The target is a DUF4442 domain-containing protein from a Flavobacteriales bacterium.

Target sequence: MKSAELLDRLMAGAKQSAWGLKKLNFTLLRVIPFNLPHKFKITRITDELVETELPFRRKNLNHLKGIHACAMATLAEYTTGLFLLSKSSSGGYRLIMKSIHVEYHYQARSKVTASFGMSAEEFDRKVKAPLERDGLLLDEFSVKLYDVDQNLVATGTMEWQLKDWKKVKSK

Starting minibinder sequence: MDIDDDYKDIMVELFYELISELSPTANDDNKKLLKKLRRKFEKAVKNKDIPMMQRLIDELADRLE

Computed backbone of the complex, before any changes:
């Protein structure tokens, strides 16, 4: 990941304008090169919400012309991880995904969208306070994925490990 | 990894993407302006002037509005 200052500036810009969001999307697809061929897109970012999109395109399809299961898993971790990173101003959190579980409910034959967020009060209670208290948090974060007709196509549950970068020691 | 070098490469790519988006519809005055901004940007890249590169990219984006 690029420096925390760069990410903070891009996240702040993305919350303020369509141009800021375009810069964030352009940059993230190139900083995370696994994502570039798949064209994952952040469609909205606020202090309490991240919305994303997985486009319906050939590089995202399985052999049955539906959205590939692993592309949906990647969208789920991208959406939840971006939210947590967006809350981690000034050098923030180190995020490591410890596990991912995805249940697939309906075949996705369109673009797929995801939305993940927390109120400020919920974030403080679930993430910020435990992390400040313990220096480390391992917790579950869940996200639902929908097609254009609002069918629930998948539910992803990620275990994210968070550490405060200021408290991470070099080995 | 040199994070500044990676980000410079990303900004260079973004700058030329914006140039490509603006050039097809530019009138003669705007074509001159785009060439001037391109030369300033290339100088900023050579000088490793990240703040100037950012400002020039934002100026191009403003002209899409």
């Amino acid at each position: 990941m690029k420096s925390a200052e760069l990410l903070d500036r891009l996240m702040a810009g993305a919350k303020q304008s369509a141009w800021g969001l375009k810069k964030l999307n352009f940059t993230l697809l190139r900083v995370i090169p696994f994502n570039l061929p798949h064209k994952f897109k952040i469609t909205r970012i606020t202090d309490e919400l991240v919305e994303t999109e997985l486009p319906f395109r050939r590089k995202n399809l399985n052999h049955l012309k539906g959205i590939h299961a692993c592309a949906m898993a990647t969208l789920a971790e991208y959406t939840t991880g971006l939210f947590l990173l967006s809350k981690s101003s000034s050098g923030g959190y180190r995020l490591i995904m410890k596990s991912i579980h995805v249940e697939y409910h309906y075949q996705a034959r369109s673009k797929v969208t995801a939305s993940f967020g927390m109120s400020a009060e919920e974030f403080d209670r679930k993430v910020k306070a435990p992390l400040e208290r313990d220096g480390l948090l391992l917790d579950e974060f869940s996200v639902k994925l929908y097609d254009v007709d609002q069918n629930l196509v998948a539910t992803g549950t990620m275990e994210w490990q968070l550490k405060d970068w200021k408290k991470v020691k070099s080995k | 990894m040199d994070i500044d070098d990676d980000y410079k490469d990303i900004m260079v790519e973004l700058f030329y993407e914006l140039i490509s988006e603006l050039s097809p519809t530019a009138n003669d005055d705007n074509k001159k302006l785009l060439k001037k901004l391109r030369r300033k940007f290339e100088k900023a890249v050579k000088n490793k002037d990240i703040p100037m590169m950012q400002r020039l990219i934002d100026e191009l984006a403003d002209r899409l509005e």

Every structure described here, and every rise, fall or standstill in binding, is computed rather than measured.

Q: We begin with Ala61Gln in helix 3 of the binder. The starting design has no reliable placement on the target, so we cannot say what Ala61 touches. What is the expected affinity change?

A: A decrease. The variant cannot be placed reliably either, which leaves no contacts to explain the result. The starting design remains our parent sequence, the one on which the next mutation is made.

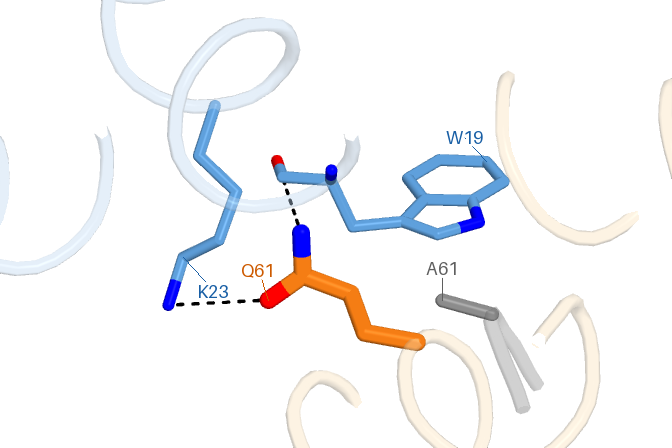
Ala61Gln near target Trp19 and Lys23, with the old side chain in gray, the new one in orange and target residues in blue. Each close-up shows one of several predicted models, with close polar atoms joined by dashes; the text counts only contacts that most of the models share.

Q: Asp4Ile swaps a charge in helix 1, again with no known contacts, for a branched hydrocarbon. What happens to predicted binding?

A: It probably improves. The binder now takes up a defined position, with Ile4 against target Met1, Ser3 and Leu6 and a backbone hydrogen bond to Ser3. The methionine and leucine likely welcome a nonpolar neighbour more than a carboxylate, which is costly to pull out of water. Ile4 enters the parent sequence.

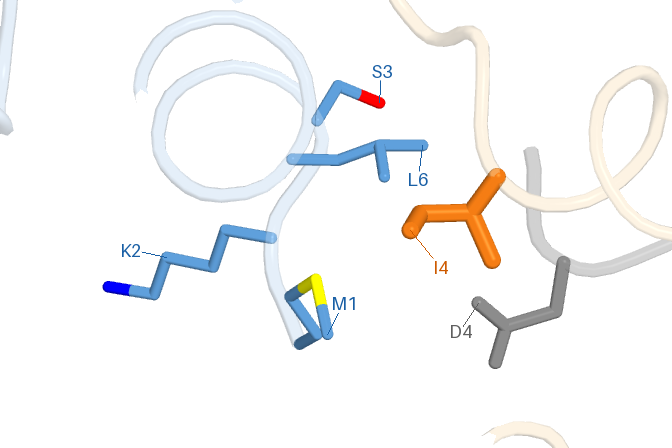
Asp4Ile beside target Met1, Lys2, Ser3 and Leu6.

Q: Now consider Glu13Val+Glu17Arg+Ala61Ile. In helix 1, Glu13 lies against target Phe26 and Arg30, forming a salt bridge with the arginine, while Glu17 grazes Phe26. In helix 3, Ala61 rests on target Trp19. What verdict would you give?

A: Unfavourable; predicted binding goes down sharply, and the binder loses its defined position. Removing two negative charges and adding a positive one may sit badly with a target surface rich in lysine and arginine, but this step cannot single out any mutation. We keep the parent sequence.

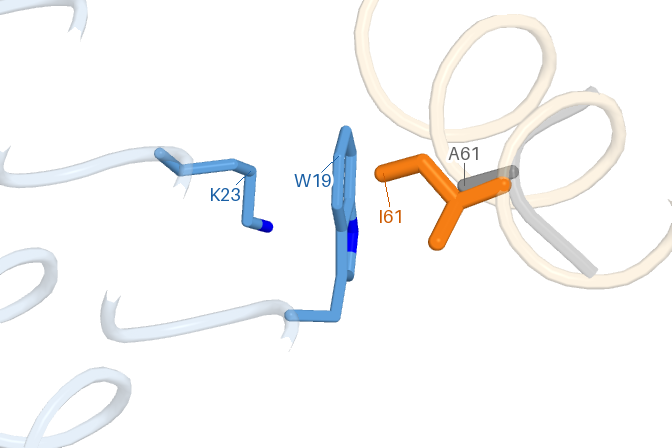
Ala61Ile, overlaid on the parent's pose, with target Trp19 and Lys23.

Q: Glu21 in helix 1 only brushes target Lys22, and Gln54 in helix 3 only brushes target Lys23. What is the expected affinity change for Glu21Thr+Gln54Asn?

A: A decrease, with no dependable model of the complex. Such light contacts explain little. Threonine and asparagine both favour helices less than the residues they replace, which may contribute. Neither is kept.

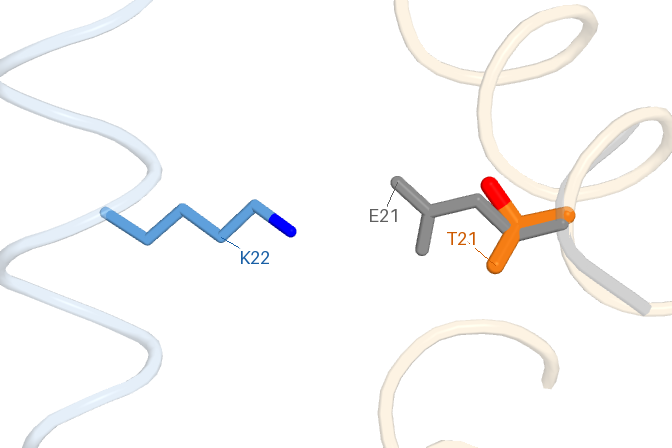
Glu21Thr, overlaid on the parent's pose, with target Lys22.

Q: In helix 1, Ile3 touches target Leu6, Leu7 and Val31 and makes a backbone hydrogen bond to Ser3, while binder Leu14 meets target Trp19 and Phe26. In helix 3, Asp58 has a hydrogen bond to target Trp19 and a salt bridge with Lys23. What happens to predicted binding when the binder carries Ile3Val+Leu14Phe+Asp58Glu?

A: It probably deteriorates, and no clear binding mode emerges. Each mutation keeps the broad chemistry but changes the size, so at least one of these sites may need a close fit. The parent sequence stands.

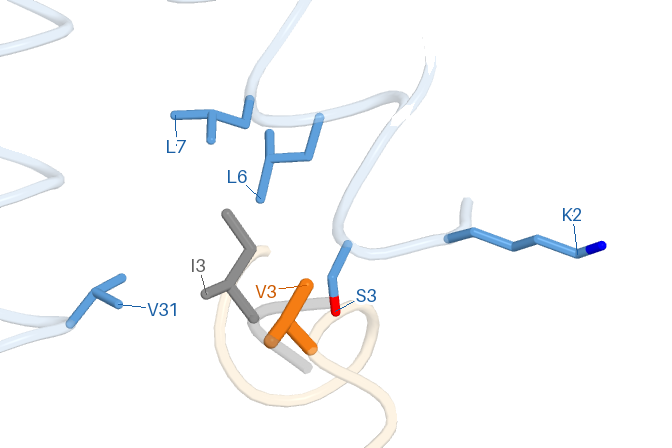
Ile3Val among target Ser3, Leu6, Leu7 and Val31.

Q: Ile10 in helix 1 sits against target Phe26, Thr27 and Arg30. Asp6 in the same helix and Pro51 in helix 3 have no lasting contact with the target. What verdict would you give Asp6Ala+Ile10Thr+Pro51Leu?

A: Favourable; predicted binding goes up a great deal. Thr10 still touches target Phe26 and adds hydrogen bonds to Arg30 and to Thr27, including its backbone. Ala6 settles against target Arg30, and Leu51 just reaches target Met1. Elsewhere, binder Tyr7 gains a hydrogen bond to target Lys23, and binder Asp9 and Leu14 meet target Arg30 and Lys22, respectively. Binder Asp2 and Ile3 lose their hydrogen bonds to target Ser3, and Ile4 leaves target Met1.

Threonine offers both a methyl and a hydroxyl, which plausibly suits this partly polar patch, and replacing proline may steady helix 3. The credit cannot be divided, and all three mutations join the parent sequence.

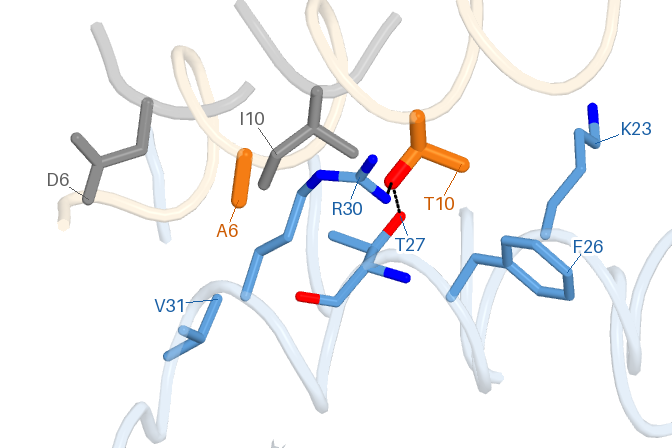
Ile10Thr and Asp6Ala with target Lys23, Phe26, Thr27, Arg30 and Val31.

Q: Gln54 in helix 3 makes only glancing contact with target Lys23. What is the expected affinity change for Gln54Glu, which keeps the shape and adds a negative charge?

A: An increase. Glu54 forms a salt bridge with a different target residue, Arg9. That pairing of opposite charges is the likely source of the gain, and we carry Glu54 forward.

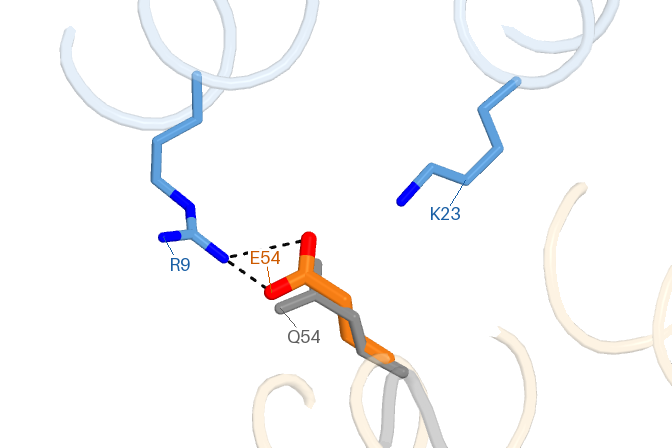
Gln54Glu with target Arg9 and Lys23.

Q: Tyr7 in helix 1 lies against target Leu6, Leu10 and Lys23 and hydrogen bonds to that lysine. What happens to predicted binding with Tyr7Val?

A: It probably deteriorates, and severely. The binder no longer docks convincingly. Valine is hydrophobic too, but presumably too short to fill the space the ring occupies, and it has no hydroxyl to offer. Tyr7 stays.

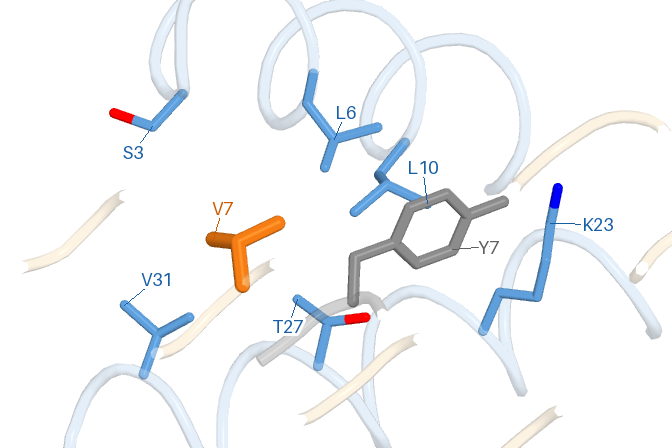
Tyr7Val among target Leu6, Leu10, Lys23 and Thr27.

Q: Glu13 in helix 1 touches target Phe26 and forms a salt bridge with Arg30. What verdict would you give Glu13Ile?

A: Neutral; predicted binding is about flat. Ile13 still meets Phe26, but the salt bridge is gone, and target Arg30 also loses its contact with binder Asp9 and its hydrogen bond with binder Thr10. A more hydrophobic partner for the phenyl ring may roughly repay those losses. The parent sequence keeps Glu13.

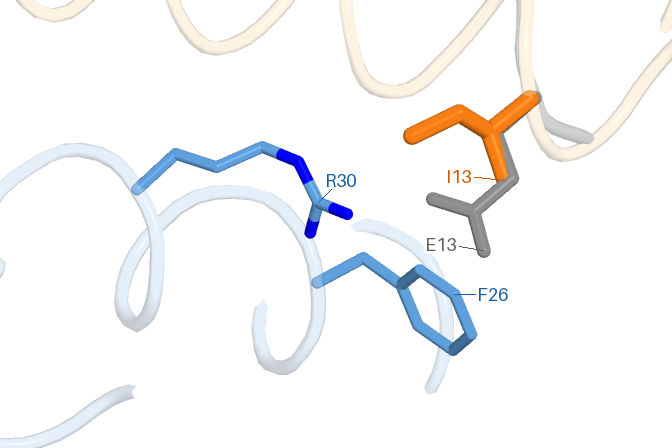
Glu13Ile with target Phe26 and Arg30.

Q: Ile57 in helix 3 leans on target Trp19. What is the expected affinity change for the Ile57Ala variant?

A: None to speak of. Ala57 still reaches the tryptophan, and binder Met11 picks up a contact with target Lys23. The extra bulk of isoleucine seems dispensable, perhaps because the neighbours adjust. The mutation is not adopted.

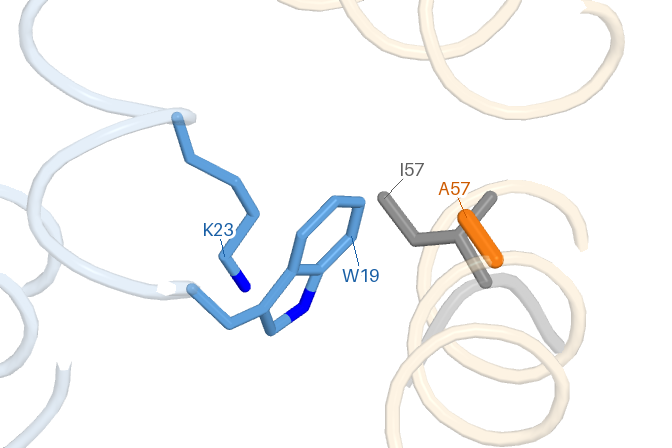
Ile57Ala with target Trp19 and Lys23.

Q: Glu54 in helix 3 has its salt bridge with target Arg9. What happens to predicted binding when the binder carries Glu54Arg?

A: It probably deteriorates, by a wide margin, and the complex has no trustworthy arrangement. Reversing the charge likely turns attraction to Arg9 into repulsion. That fits the order at this position, where the acid does better than neutral glutamine and far better than the base. We retain Glu54.

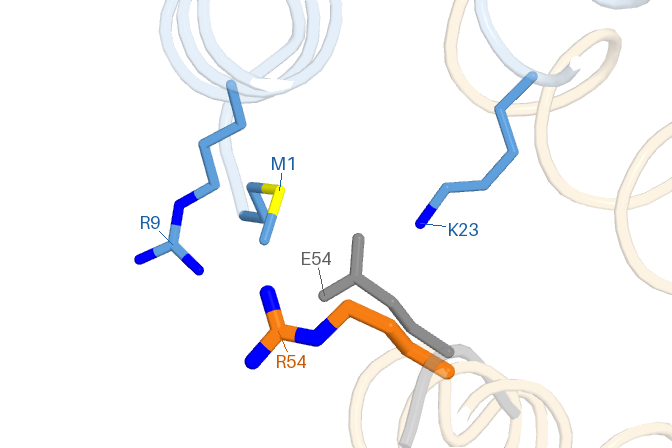
Glu54Arg with target Met1, Arg9 and Lys23.

Q: Ala6 in helix 1 rests against target Arg30. What verdict would you give Ala6Gly?

A: Unfavourable; predicted binding goes down. Gly6 only skims target Thr27 and Arg30, and that arginine loses its contact with binder Asp9 and its hydrogen bond with binder Thr10. Glu13Ile gives up those same two interactions at no net cost, so the missing methyl group, or glycine's tendency to loosen a helix, may matter more. Ala6 remains.

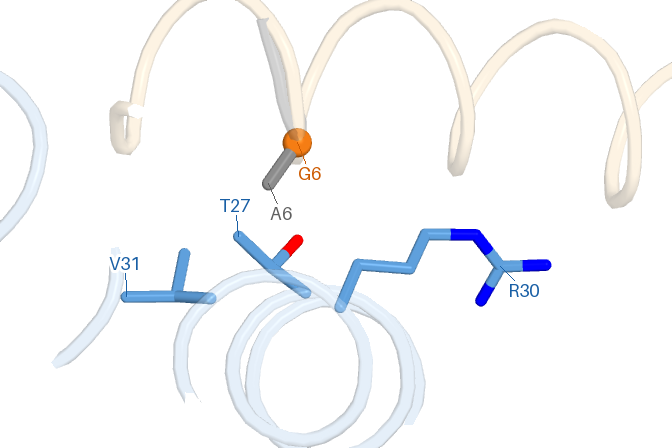
Ala6Gly with target Thr27, Arg30 and Val31.

Q: We return to binder Tyr7, which touches target Leu6, Leu10 and Lys23 and hydrogen bonds to the lysine. Tyr7Phe removes just the hydroxyl. What is the expected affinity change?

A: A decrease. Phe7 holds on to both leucines but loses Lys23, although binder Met11 now touches that lysine. Set beside the larger drop with valine, this suggests that the ring does much of the work and the hydroxyl adds to it. The parent sequence is unchanged.

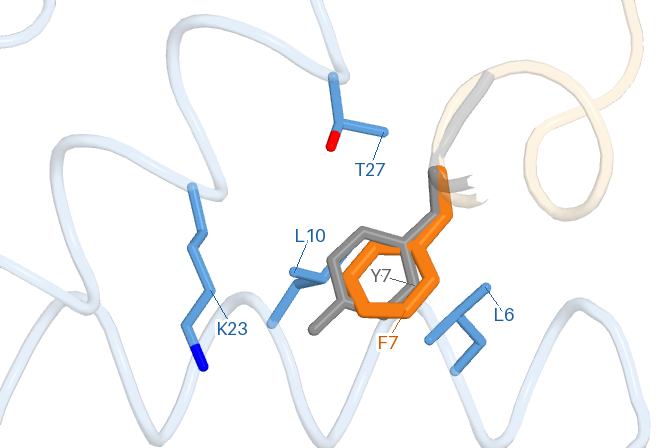
Tyr7Phe with target Leu6, Leu10, Lys23 and Thr27.

Q: In the current parent sequence, Leu51 of helix 3 lies against target Met1. What happens to predicted binding with Leu51Phe?

A: It probably stays level. Phe51 meets the same methionine, which sits in a loop at the tip of the target chain and may offer no pocket to reward a larger side chain. We stay with Leu51.

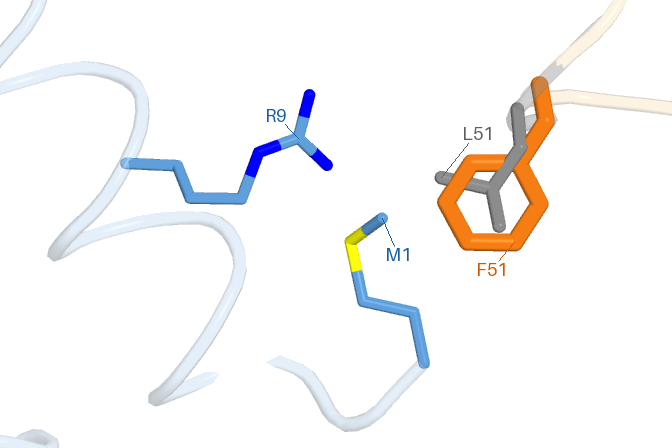
Leu51Phe with target Met1 and Arg9.

Q: Binder Glu13 touches target Phe26 and pairs with Arg30, while binder Ala61 rests on target Trp19. What verdict would you give Glu13Ile+Ala61Gln?

A: Favourable; predicted binding goes up. Ile13 lies against Phe26 and Gln61 against Trp19, and binder Ala6 gains a contact with target Val31. Target Arg30 again loses the salt bridge, the Asp9 contact and the Thr10 hydrogen bond.

Glu13Ile alone is neutral on this same parent sequence, so adding Gln61 makes the difference, by itself or in concert with Ile13. Its longer side chain may cover more of the tryptophan, though the contacts do not settle this. Recall that Ala61Gln does worse in the starting design, perhaps because it helps only once the binder is seated against Trp19. Both mutations are carried forward.

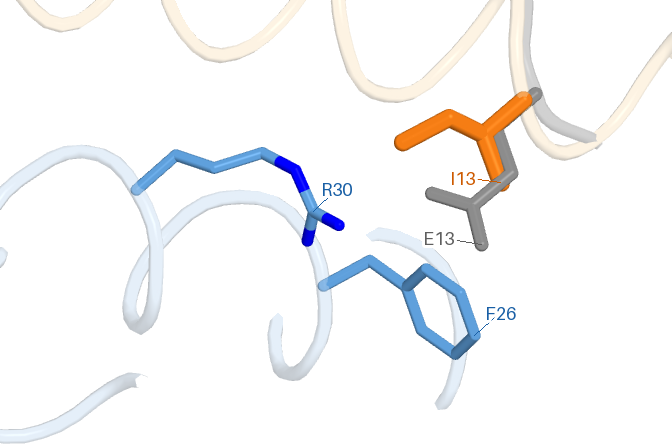
Glu13Ile beside target Phe26 and Arg30.

Q: Asp62 in helix 3 has no persistent contact with the target. What is the expected affinity change for Asp62Ala?

A: None to speak of. Ala62 does not engage the target either, which is probably why the lost charge matters so little. The parent sequence keeps Asp62.

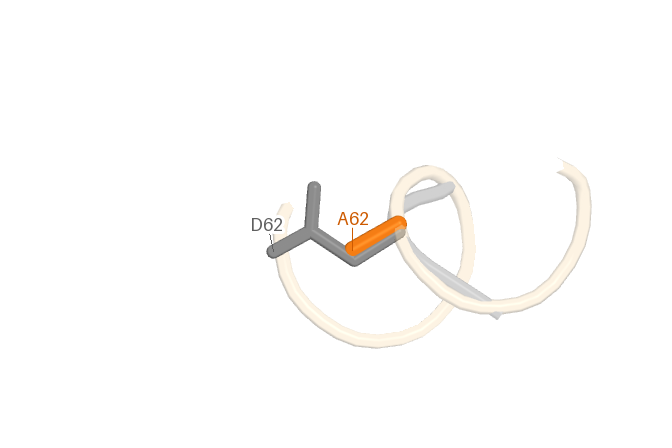
Asp62Ala, with no target residue near enough to be drawn.

The best design overall is therefore Asp4Ile+Asp6Ala+Ile10Thr+Glu13Ile+Pro51Leu+Gln54Glu+Ala61Gln. It is predicted to bind far better than the start, and its interface is modelled with confidence.

Its sequence: MDIIDAYKDTMVILFYELISELSPTANDDNKKLLKKLRRKFEKAVKNKDILMMERLIDELQDRLE

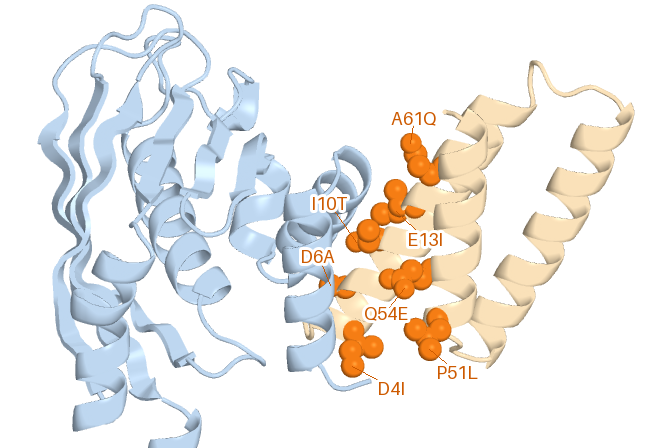
The whole final complex, with the target in pale blue, the binder in pale orange and the side chains that differ from the start as orange spheres.

So what does this target want from a binder? Along binder helix 1, the predictions favour a largely hydrophobic face. Ile3 and Ile4 cover the area around target Ser3 and Leu6, with Ile3 extending to Leu7, Leu10 and Val31. Position 7 needs an aromatic ring against target Leu6 and Leu10, preferably tyrosine, which also reaches Lys23, although its hydrogen bond is absent from the final model. Alanine at position 6 fits against target Arg30 and Val31, and Thr10 supplies hydrogen bonds to target Thr27 and the backbone of Phe26. Further along, binder Ile13, Leu14 and Leu18 between them cover the target's Phe26 and Trp19.

The predictions also favour acids facing the target's positive charges: binder Glu17 with Lys22, Glu54 with Arg9, and Asp58 with Lys23. The salt bridge to target Arg30, by contrast, can be traded for hydrophobic contact at position 13. Helix 3 gathers around target Trp19, with a hydrogen bond from Asp58 and packing from Ile57 and Gln61.

Binder positions 51, 57 and 62 tolerate phenylalanine, alanine and alanine, respectively. What the predictions warn against most is a small side chain at position 7 or a positive charge at 54, followed by glycine at 6 and loss of the Tyr7 hydroxyl. They also counsel caution in resizing Ile3, Leu14 and Asp58, or in replacing the acids at 17 and 21, though those changes are tested only in combination.